# A nanobody against an HPr family phosphocarrier protein

The target is an HPr family phosphocarrier protein from a Lentisphaerota bacterium.

Target sequence: MCFLREAVFLITEVKILNRLGLHARPAALVAQCAAKFEAAISLTAQSGEAADAKSILSLLMLGAPCGSVLTLEAQGCDEAEALQVLSGLFAGKFDED

Starting nanobody, numbered sequentially along the chain: QVQLVESGGGLVQPGGRLRLSCAASGFTLPIVYVQWYRQSPGTERELVAAIVVKFGITDYGDSVKGRFTISRDNAKTTVYLEMNSLKPEDTATYYCSAADSVERYWGRGTQVTVSS

Structure prediction before any mutation:
């Protein structure tokens, strides 16, 4: 049972550290992991463009290159775990370099 | 202090098997993502396998897919690499890497030598 907290969400910054950026392989891994959580999860570029982290197509549309700083947001009962796991993927460079 | 310790390396004949272990200690944040890399002298470091610890989502390098299996124990404190059908080309130093939500850490490596 998951109870959403009204008007509360978690936010953090993540940095694209892998040389090829948020291309098909990292985007697929992010979407696959994000889909395991009940929380709504988004990544927003500094331009203001937002992507649904559960959608590989949405993530690819961002096209974030190496060095990009993105805002990761999660809202839901498992929001803290979602940010923890997804931040770890960025810190681990998606198994690239 | 954060520490990753690889073990289980050794000398094995072609077609043999080994099981590598990566034991983590000193982490104050949960480990979320673990990888195995390997490197032979004169080559670039190569991804072997990766696991998202919470969900068991895995990925493998093309050269080892179908022969190697990454897994974790029930307590999620140790990650394993089962290596089957070993070939001379698998000879390398194998490194464990683990990430929490903030940064990535490396072990010192364990040697695997496949030779007749």
């Amino acid at each position: 049972m998951c109870f959403l907290r009204e008007a509360v969400f978690l936010i953090t910054e993540v940095k694209i550290l892998n040389r090829l950026g948020l291309h098909a392989r990292p985007a697929a891994l992010v979407a696959q992991c994000a889909a395991k959580f009940e929380a709504a999860i988004s990544l927003t570029a500094q331009s203001g463009e937002a992507a649904d982290a559960k959608s590989i197509l949405s993530l690819l549309m961002l096209g974030a290159p190496c060095g990009s700083v993105l805002t990761l947001e999660a809202q839901g009962c498992d929001e803290a775990e979602a940010l923890q796991v997804l931040s770890g993927l960025f810190a681990g460079k998606f198994d690239e370099d | 202090q954060v520490q990753l310790v690889e073990s289980g390396g050794g000398l094995v004949q072609p077609g043999g098997r080994l099981r590598l272990s990566c034991a983590a200690s000193g982490f104050t944040l949960p480990i979320v993502y673990v990888q195995w890399y390997r490197q032979s002298p004169g080559t670039e470091r190569e991804l072997v396998a990766a696991i998202v610890v919470k969900f068991g989502i895995t990925d493998y390098g093309d050269s080892v897919k179908g022969r190697f299996t990454i897994s974790r124990d029930n307590a999620k404190t140790t990650v394993y690499l089962e290596m089957n059908s070993l070939k001379p080309e698998d000879t390398a130093t194998y490194y464990c890497s683990a990430a929490d939500s903030v940064e990535r850490y490396w072990g010192r490596g364990t040697q695997v030598t496949v030779s007749s």

All structures and binding effects described here are computed, and none has been measured.

## The CDR2 contacts and position 33 of CDR1

The first design changes nanobody Asp59 to Gln, and it is predicted to bind much less strongly than the starting sequence, which is the initial reference. Asp59, in CDR2, forms a salt bridge with target Arg25 and lies near the like charge of target Asp95. Gln removes both the attraction and the repulsion while remaining polar. The variant has no reliable docked structure, so it is unclear whether the missing salt bridge is to blame.

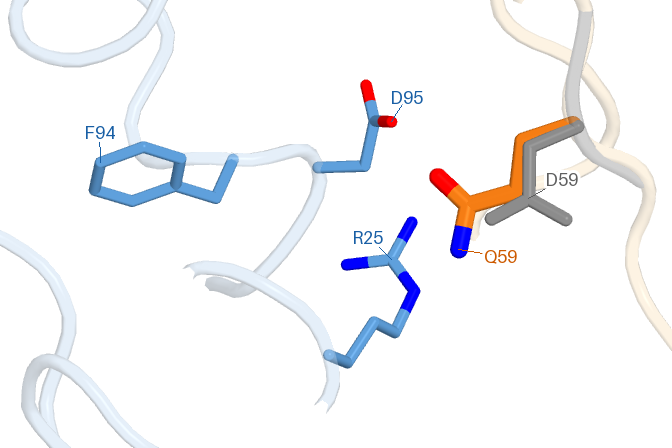
Nanobody Asp59 to Gln near target Arg25, Phe94 and Asp95, with the old side chain in gray, the new one in orange and target residues in blue. Here and below, any dashes link polar atoms that lie close in one sampled model; the text counts only contacts that most of the models share.

For Ala50 to Pro together with Phe55 to Asp, both in CDR2, the model expects binding to fall steeply. In the reference, Ala50 touches target Asp95, and Phe55 rests against target Lys36 and Phe37. The variant cannot be placed with confidence. Proline may strain the backbone, and Asp replaces an aromatic surface with a small charged group, but the two effects cannot be separated.

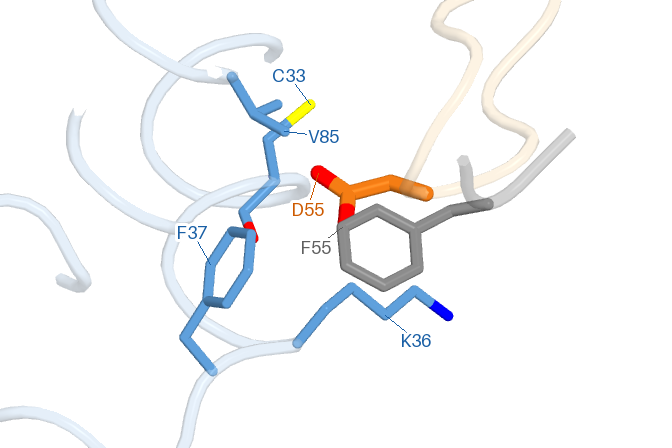
Nanobody Phe55 to Asp beside target Cys33, Lys36, Phe37 and Val85.

With Tyr33 to Asp in CDR1, the design ranks far below the reference in predicted binding. Tyr33 lies against target Leu29, Leu89, Gly92, Phe94 and Asp95, and hydrogen bonds to Asp95. No dependable pose emerges with Asp. A likely reason is that it takes the ring out of a largely hydrophobic patch and puts a negative charge near the target's own carboxylate.

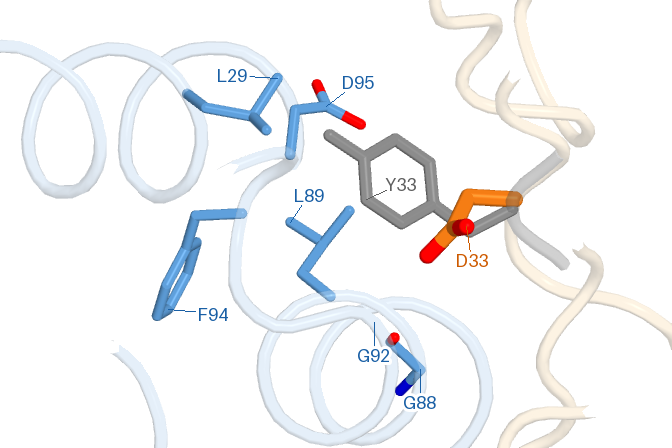
Nanobody Tyr33 to Asp among target Leu29, Leu89, Gly92, Phe94 and Asp95.

The Ile57 to Leu variant is computed to bind far more weakly than the reference. Ile57, in CDR2, contacts target Gln32, whereas the Leu variant finds no convincing fit. The two side chains have the same size and similar hydrophobicity, so the difference may lie in shape, since Ile branches right next to the backbone. The contacts alone do not explain so large a loss.

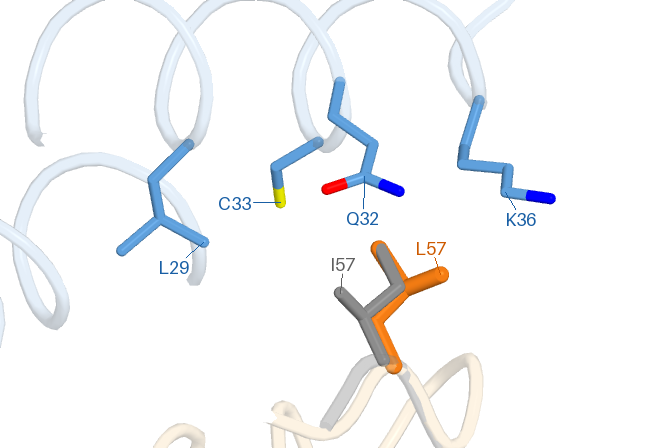
Nanobody Ile57 to Leu beside target Leu29, Gln32, Cys33 and Lys36.

Changing nanobody Phe55 to Tyr also appears, in the prediction, to weaken binding greatly. The ring that meets target Lys36 and Phe37 gains only a hydroxyl, yet the complex becomes uncertain. The site may have no room or hydrogen-bonding partner for a polar tip on that ring.

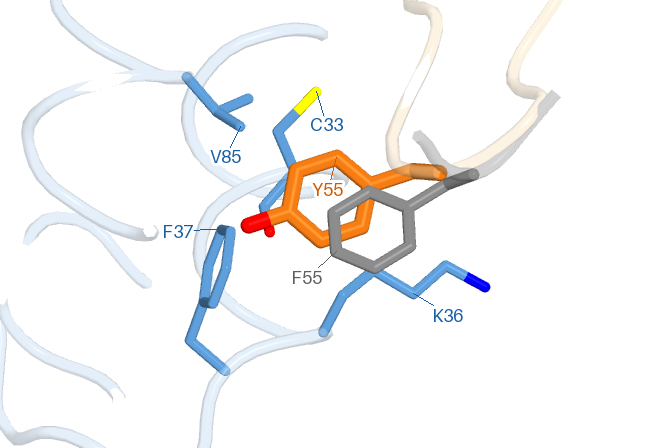
Nanobody Phe55 to Tyr beside target Cys33, Lys36, Phe37 and Val85.

For nanobody Tyr33 to Phe, the model expects binding to rise. Phe33 keeps the contacts with target Leu29, Leu89, Gly92 and Asp95 and adds target Gly88, while the contact with target Phe94 and the hydrogen bond to Asp95 disappear. Read alongside the Asp variant, this suggests that the hydrophobic ring is what matters here. The hydroxyl's hydrogen bond may not repay the cost of taking it out of water. This design becomes the reference.

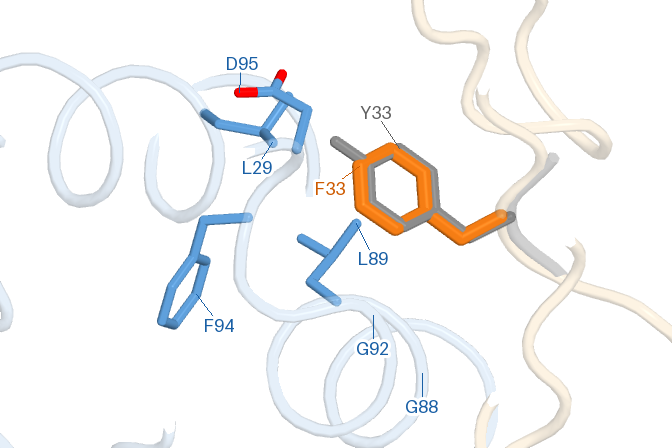
Nanobody Tyr33 to Phe among target Leu29, Gly88, Leu89, Gly92, Phe94 and Asp95.

## The target helix from Glu81 to Gly92

With Val32 to Ile in CDR1, predicted binding is about level with the reference. Ile32 meets the same target residues as Val: Gln84, Val85 and Gly88. Elsewhere, nanobody Phe33 loses touch with target Gly88, and nanobody Lys54 with target Phe37. The extra carbon seems to be accommodated without a net gain, and the reference stays as it is.

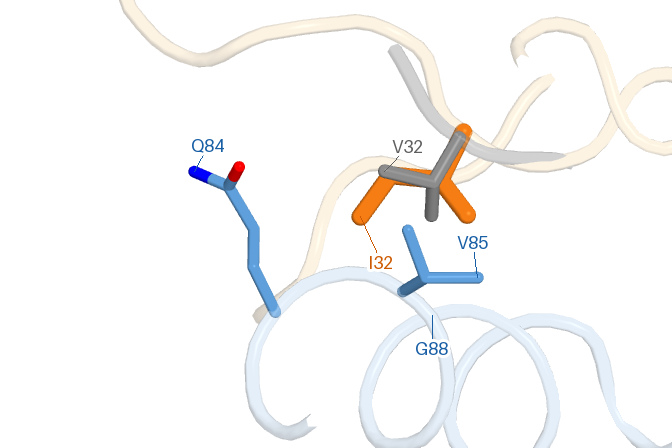
Nanobody Val32 to Ile against target Gln84, Val85 and Gly88.

Combining Val32 to Ile with Arg104 to Lys in CDR3 gives a design computed to bind more strongly than the reference. Ile32 behaves as before, and the same neighboring contacts are lost. Arg104 hydrogen bonds to the backbone of target Gly92, but also lies against the positively charged target Lys93. Lys104 keeps the bond and the packing at Gly92 without that close approach. Nanobody Asp59 also now packs against target Arg25, and nanobody Asp62 gains a salt bridge with it.

Since Ile32 alone makes little difference, the gain probably comes from Lys104, at least in this pairing, perhaps through reduced charge repulsion. Both substitutions are carried into the new reference.

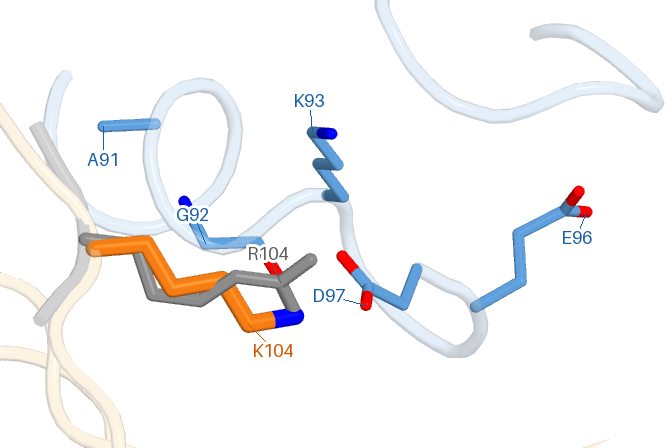
Nanobody Arg104 to Lys near target Ala91, Gly92, Lys93, Glu96 and Asp97.

The variant with Lys54 to Glu in CDR2 and Val102 to Leu in CDR3 is predicted to bind much less well than the reference. Lys54 forms a salt bridge with target Glu81, while Val102 only grazes target Ala91. The model cannot settle on a complex for this pair. Placing Glu opposite Glu81 is a plausible cause, although a contribution from Leu102 cannot be excluded.

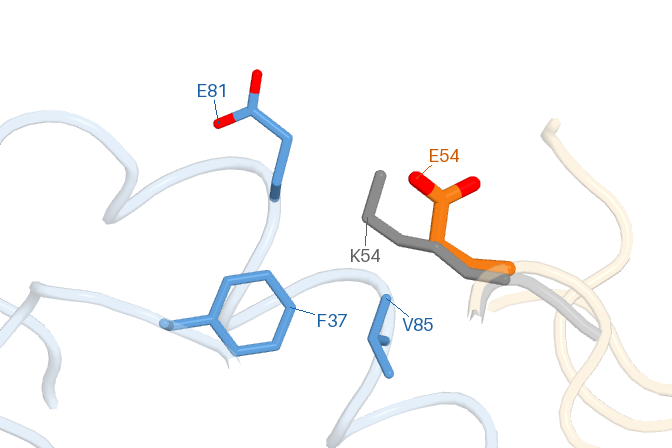
Nanobody Lys54 to Glu near target Phe37, Glu81 and Val85.

## The target helix from Arg25 to Lys36

For nanobody Asp59 to Leu, the model expects binding to rise sharply. Asp59 pairs with target Arg25 but sits close to target Asp95. Leu59 gives up both charge interactions and packs against target Leu29. Nanobody Asp62 loses its salt bridge with Arg25, and nanobody Lys65 no longer lies near that like charge. In the framework, Tyr37 gains hydrogen bonds to the backbone of target Glu96 and Asp97, and Arg45 comes to rest against Asp97.

The Arg25 salt bridge is therefore dispensable in this design. Gln also removed the charge, in the starting sequence, and fared badly, so the benefit probably depends on hydrophobic contact with Leu29 and the accompanying fit against the target's C-terminal tail. The Leu59 design becomes the reference.

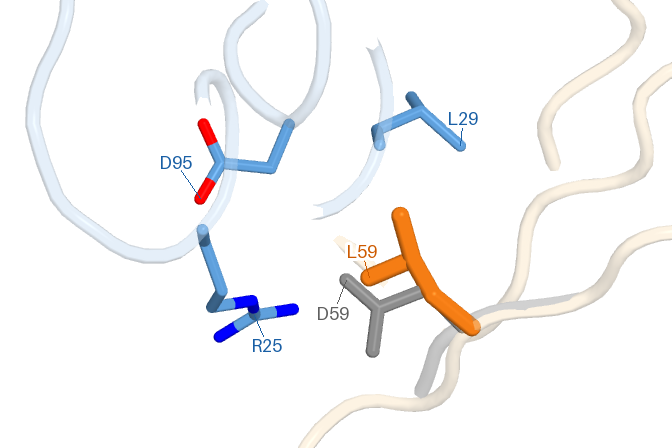
Nanobody Asp59 to Leu near target Arg25, Leu29 and Asp95.

With nanobody Ile57 to Asn, the design falls below the reference in predicted binding. Ile57 by now lies against target Gln32, Cys33 and Lys36, and Asn trades this packing for a hydrogen bond to Gln32. Nanobody Phe55 gains contact with target Cys33 and nanobody Ala99 with target Ala91, but Leu59 loses target Leu29. The polar bond apparently does not make up for the lost packing. Given the Leu57 result, the shape of Ile seems to count as well as its hydrophobicity.

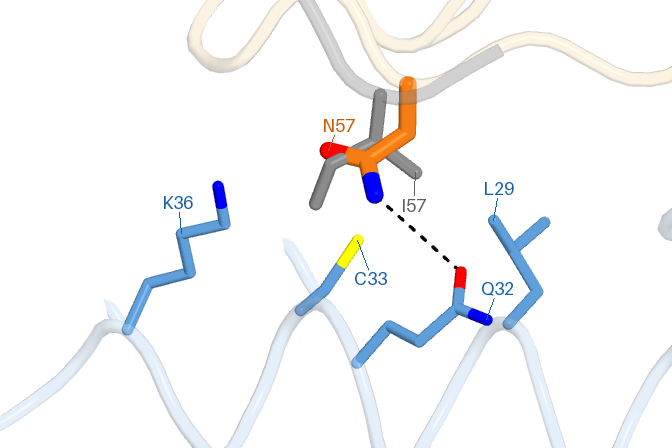
Nanobody Ile57 to Asn beside target Leu29, Gln32, Cys33 and Lys36.

The design pairing Phe55 to Ile with Leu59 to Phe is computed to bind far more weakly than the reference. These CDR2 substitutions remove the ring beside target Lys36 and Phe37 and put a bulkier group where Leu meets target Leu29. No trustworthy pose results. Both positions stay hydrophobic, which points to a problem of shape, but either substitution could be responsible.

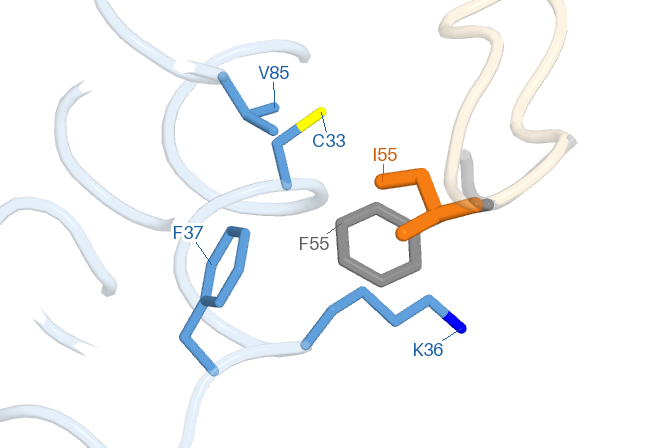
Nanobody Phe55 to Ile beside target Cys33, Lys36, Phe37 and Val85.

## CDR3 and the packing of CDR1 and CDR2

Changing nanobody Lys104 to Glu is predicted to weaken binding severely. In the current reference, Lys104 hydrogen bonds to the backbone of target Gly92 and Glu96. The Glu variant has no well-defined placement. A carboxylate cannot donate hydrogen bonds to backbone carbonyls as Lys and Arg can, and the target's acidic tail probably repels it.

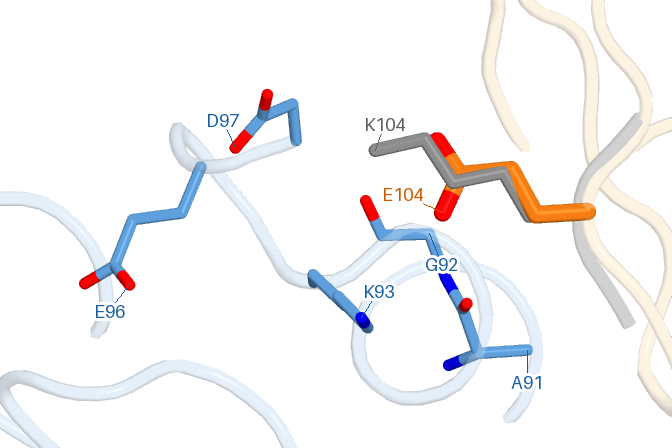
Nanobody Lys104 to Glu near target Ala91, Gly92, Lys93, Glu96 and Asp97.

For Asp100 to Phe in CDR3, the model expects a large fall in binding. Asp100 makes only glancing contact with target Gly88 and Ala91, so the contacts do not explain why the variant fails to dock convincingly. One possibility is that the substitution alters the shape of the loop.

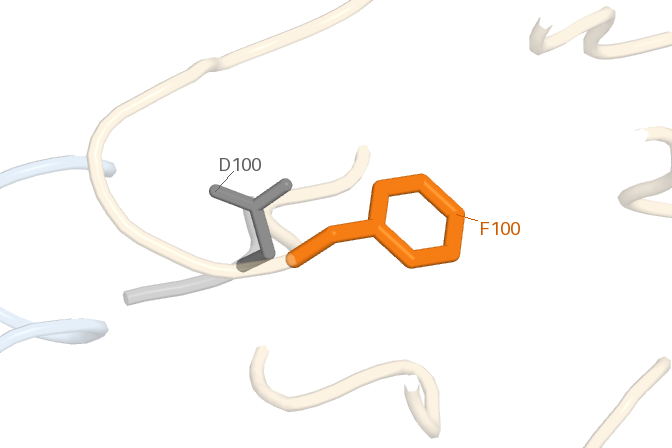
Nanobody Asp100 to Phe, with no target residue close enough to be drawn.

With nanobody Ile32 to Leu, predicted binding stands far below that of the reference. Ile32 sits against target Gln84, Val85 and Gly88, while the pose of the Leu variant is unresolved. Val and Ile both suit this site and both branch at the beta carbon. Leu branches one carbon farther out, which may fit the helix surface or the CDR1 backbone poorly.

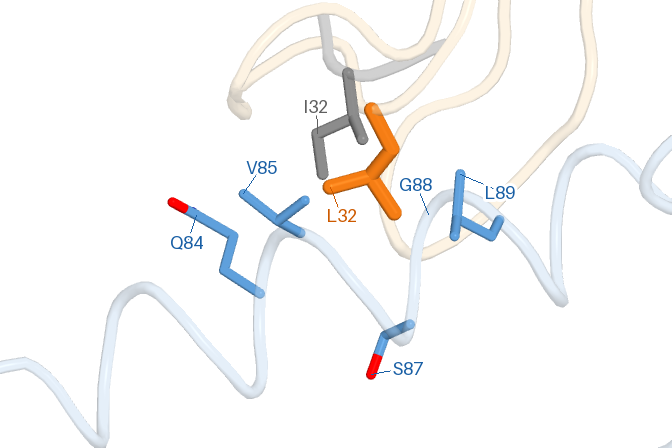
Nanobody Ile32 to Leu against target Gln84, Val85, Gly88 and Leu89.

The Ser101 to Asp variant is computed to bind much less strongly than the reference. Ser101, in CDR3, touches target Gln84, and no credible complex is found with Asp. A larger, charged group next to nanobody Asp100 may disturb the loop or its approach to the helix, though this light contact gives little to go on.

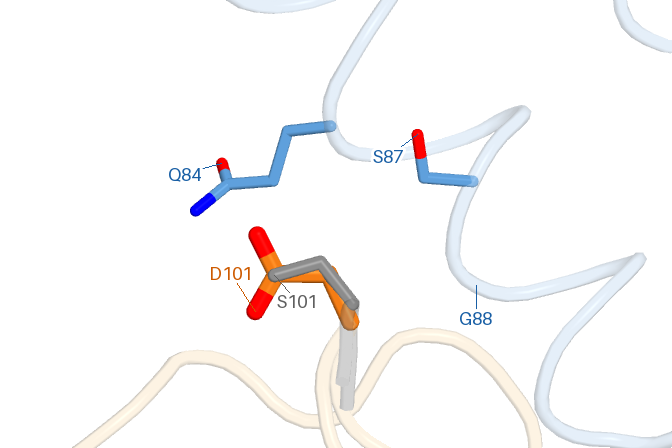
Nanobody Ser101 to Asp near target Gln84, Ser87 and Gly88.

Changing nanobody Phe55 to Ser likewise appears to cost a great deal of predicted binding, and the model cannot position the variant reliably. Ser is probably too small and polar to replace the ring against target Lys36 and Phe37. Tyr also fares badly here, as do the paired designs containing Asp or Ile, which is consistent with a preference for a plain aromatic ring.

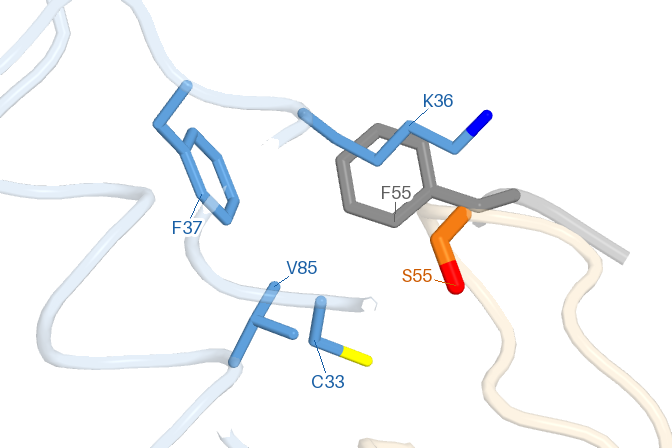
Nanobody Phe55 to Ser beside target Cys33, Lys36, Phe37 and Val85.

## What the target favors

The best design overall carries Val32 to Ile, Tyr33 to Phe, Asp59 to Leu and Arg104 to Lys. It is predicted to bind far more strongly than the starting nanobody, and its interface is modelled with confidence.

Final sequence: QVQLVESGGGLVQPGGRLRLSCAASGFTLPIIFVQWYRQSPGTERELVAAIVVKFGITLYGDSVKGRFTISRDNAKTTVYLEMNSLKPEDTATYYCSAADSVEKYWGRGTQVTVSS

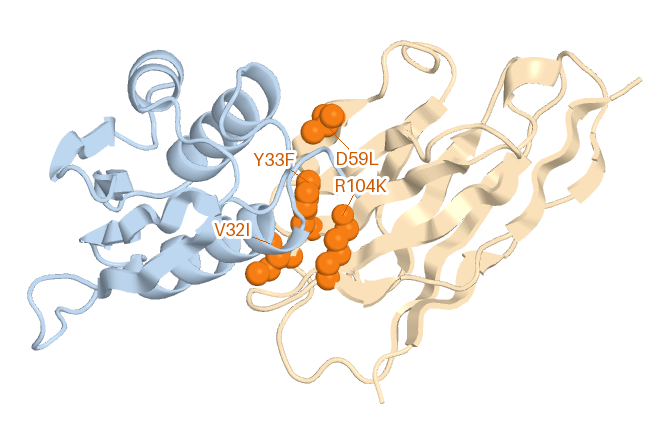
The final complex, with the target in pale blue, the nanobody in pale orange and the side chains that differ from the start as orange spheres.

The predictions favor closely fitted hydrophobic side chains across the target's two contacted helices. Nanobody position 33 does best with Phe against target Leu29, Leu89, Gly92 and Phe94, and position 59 with Leu against target Leu29. Position 55 favors Phe beside target Lys36 and Phe37, and position 57 favors Ile against target Gln32, Cys33 and Lys36. Position 32 takes a beta-branched Val or Ile against target Gln84, Val85 and Gly88.

Around this core, the predictions favor Lys at nanobody position 104, bonding to the backbone of target Gly92 and Glu96. The best design also keeps nanobody Lys54 paired with target Glu81, and nanobody Gln35 and Tyr37 hydrogen bonded to the backbone of the target's C-terminal stretch. It does without a salt bridge to target Arg25.

The predictions argue against acidic residues at nanobody positions 33, 101 and 104, and probably 54. They also disfavor polar replacements at 55 and 57, Gln at 59 and Phe at 100. Even conservative substitutions need care, since Leu for Ile at 32 or 57 and Tyr for Phe at 55 each bring a large predicted loss.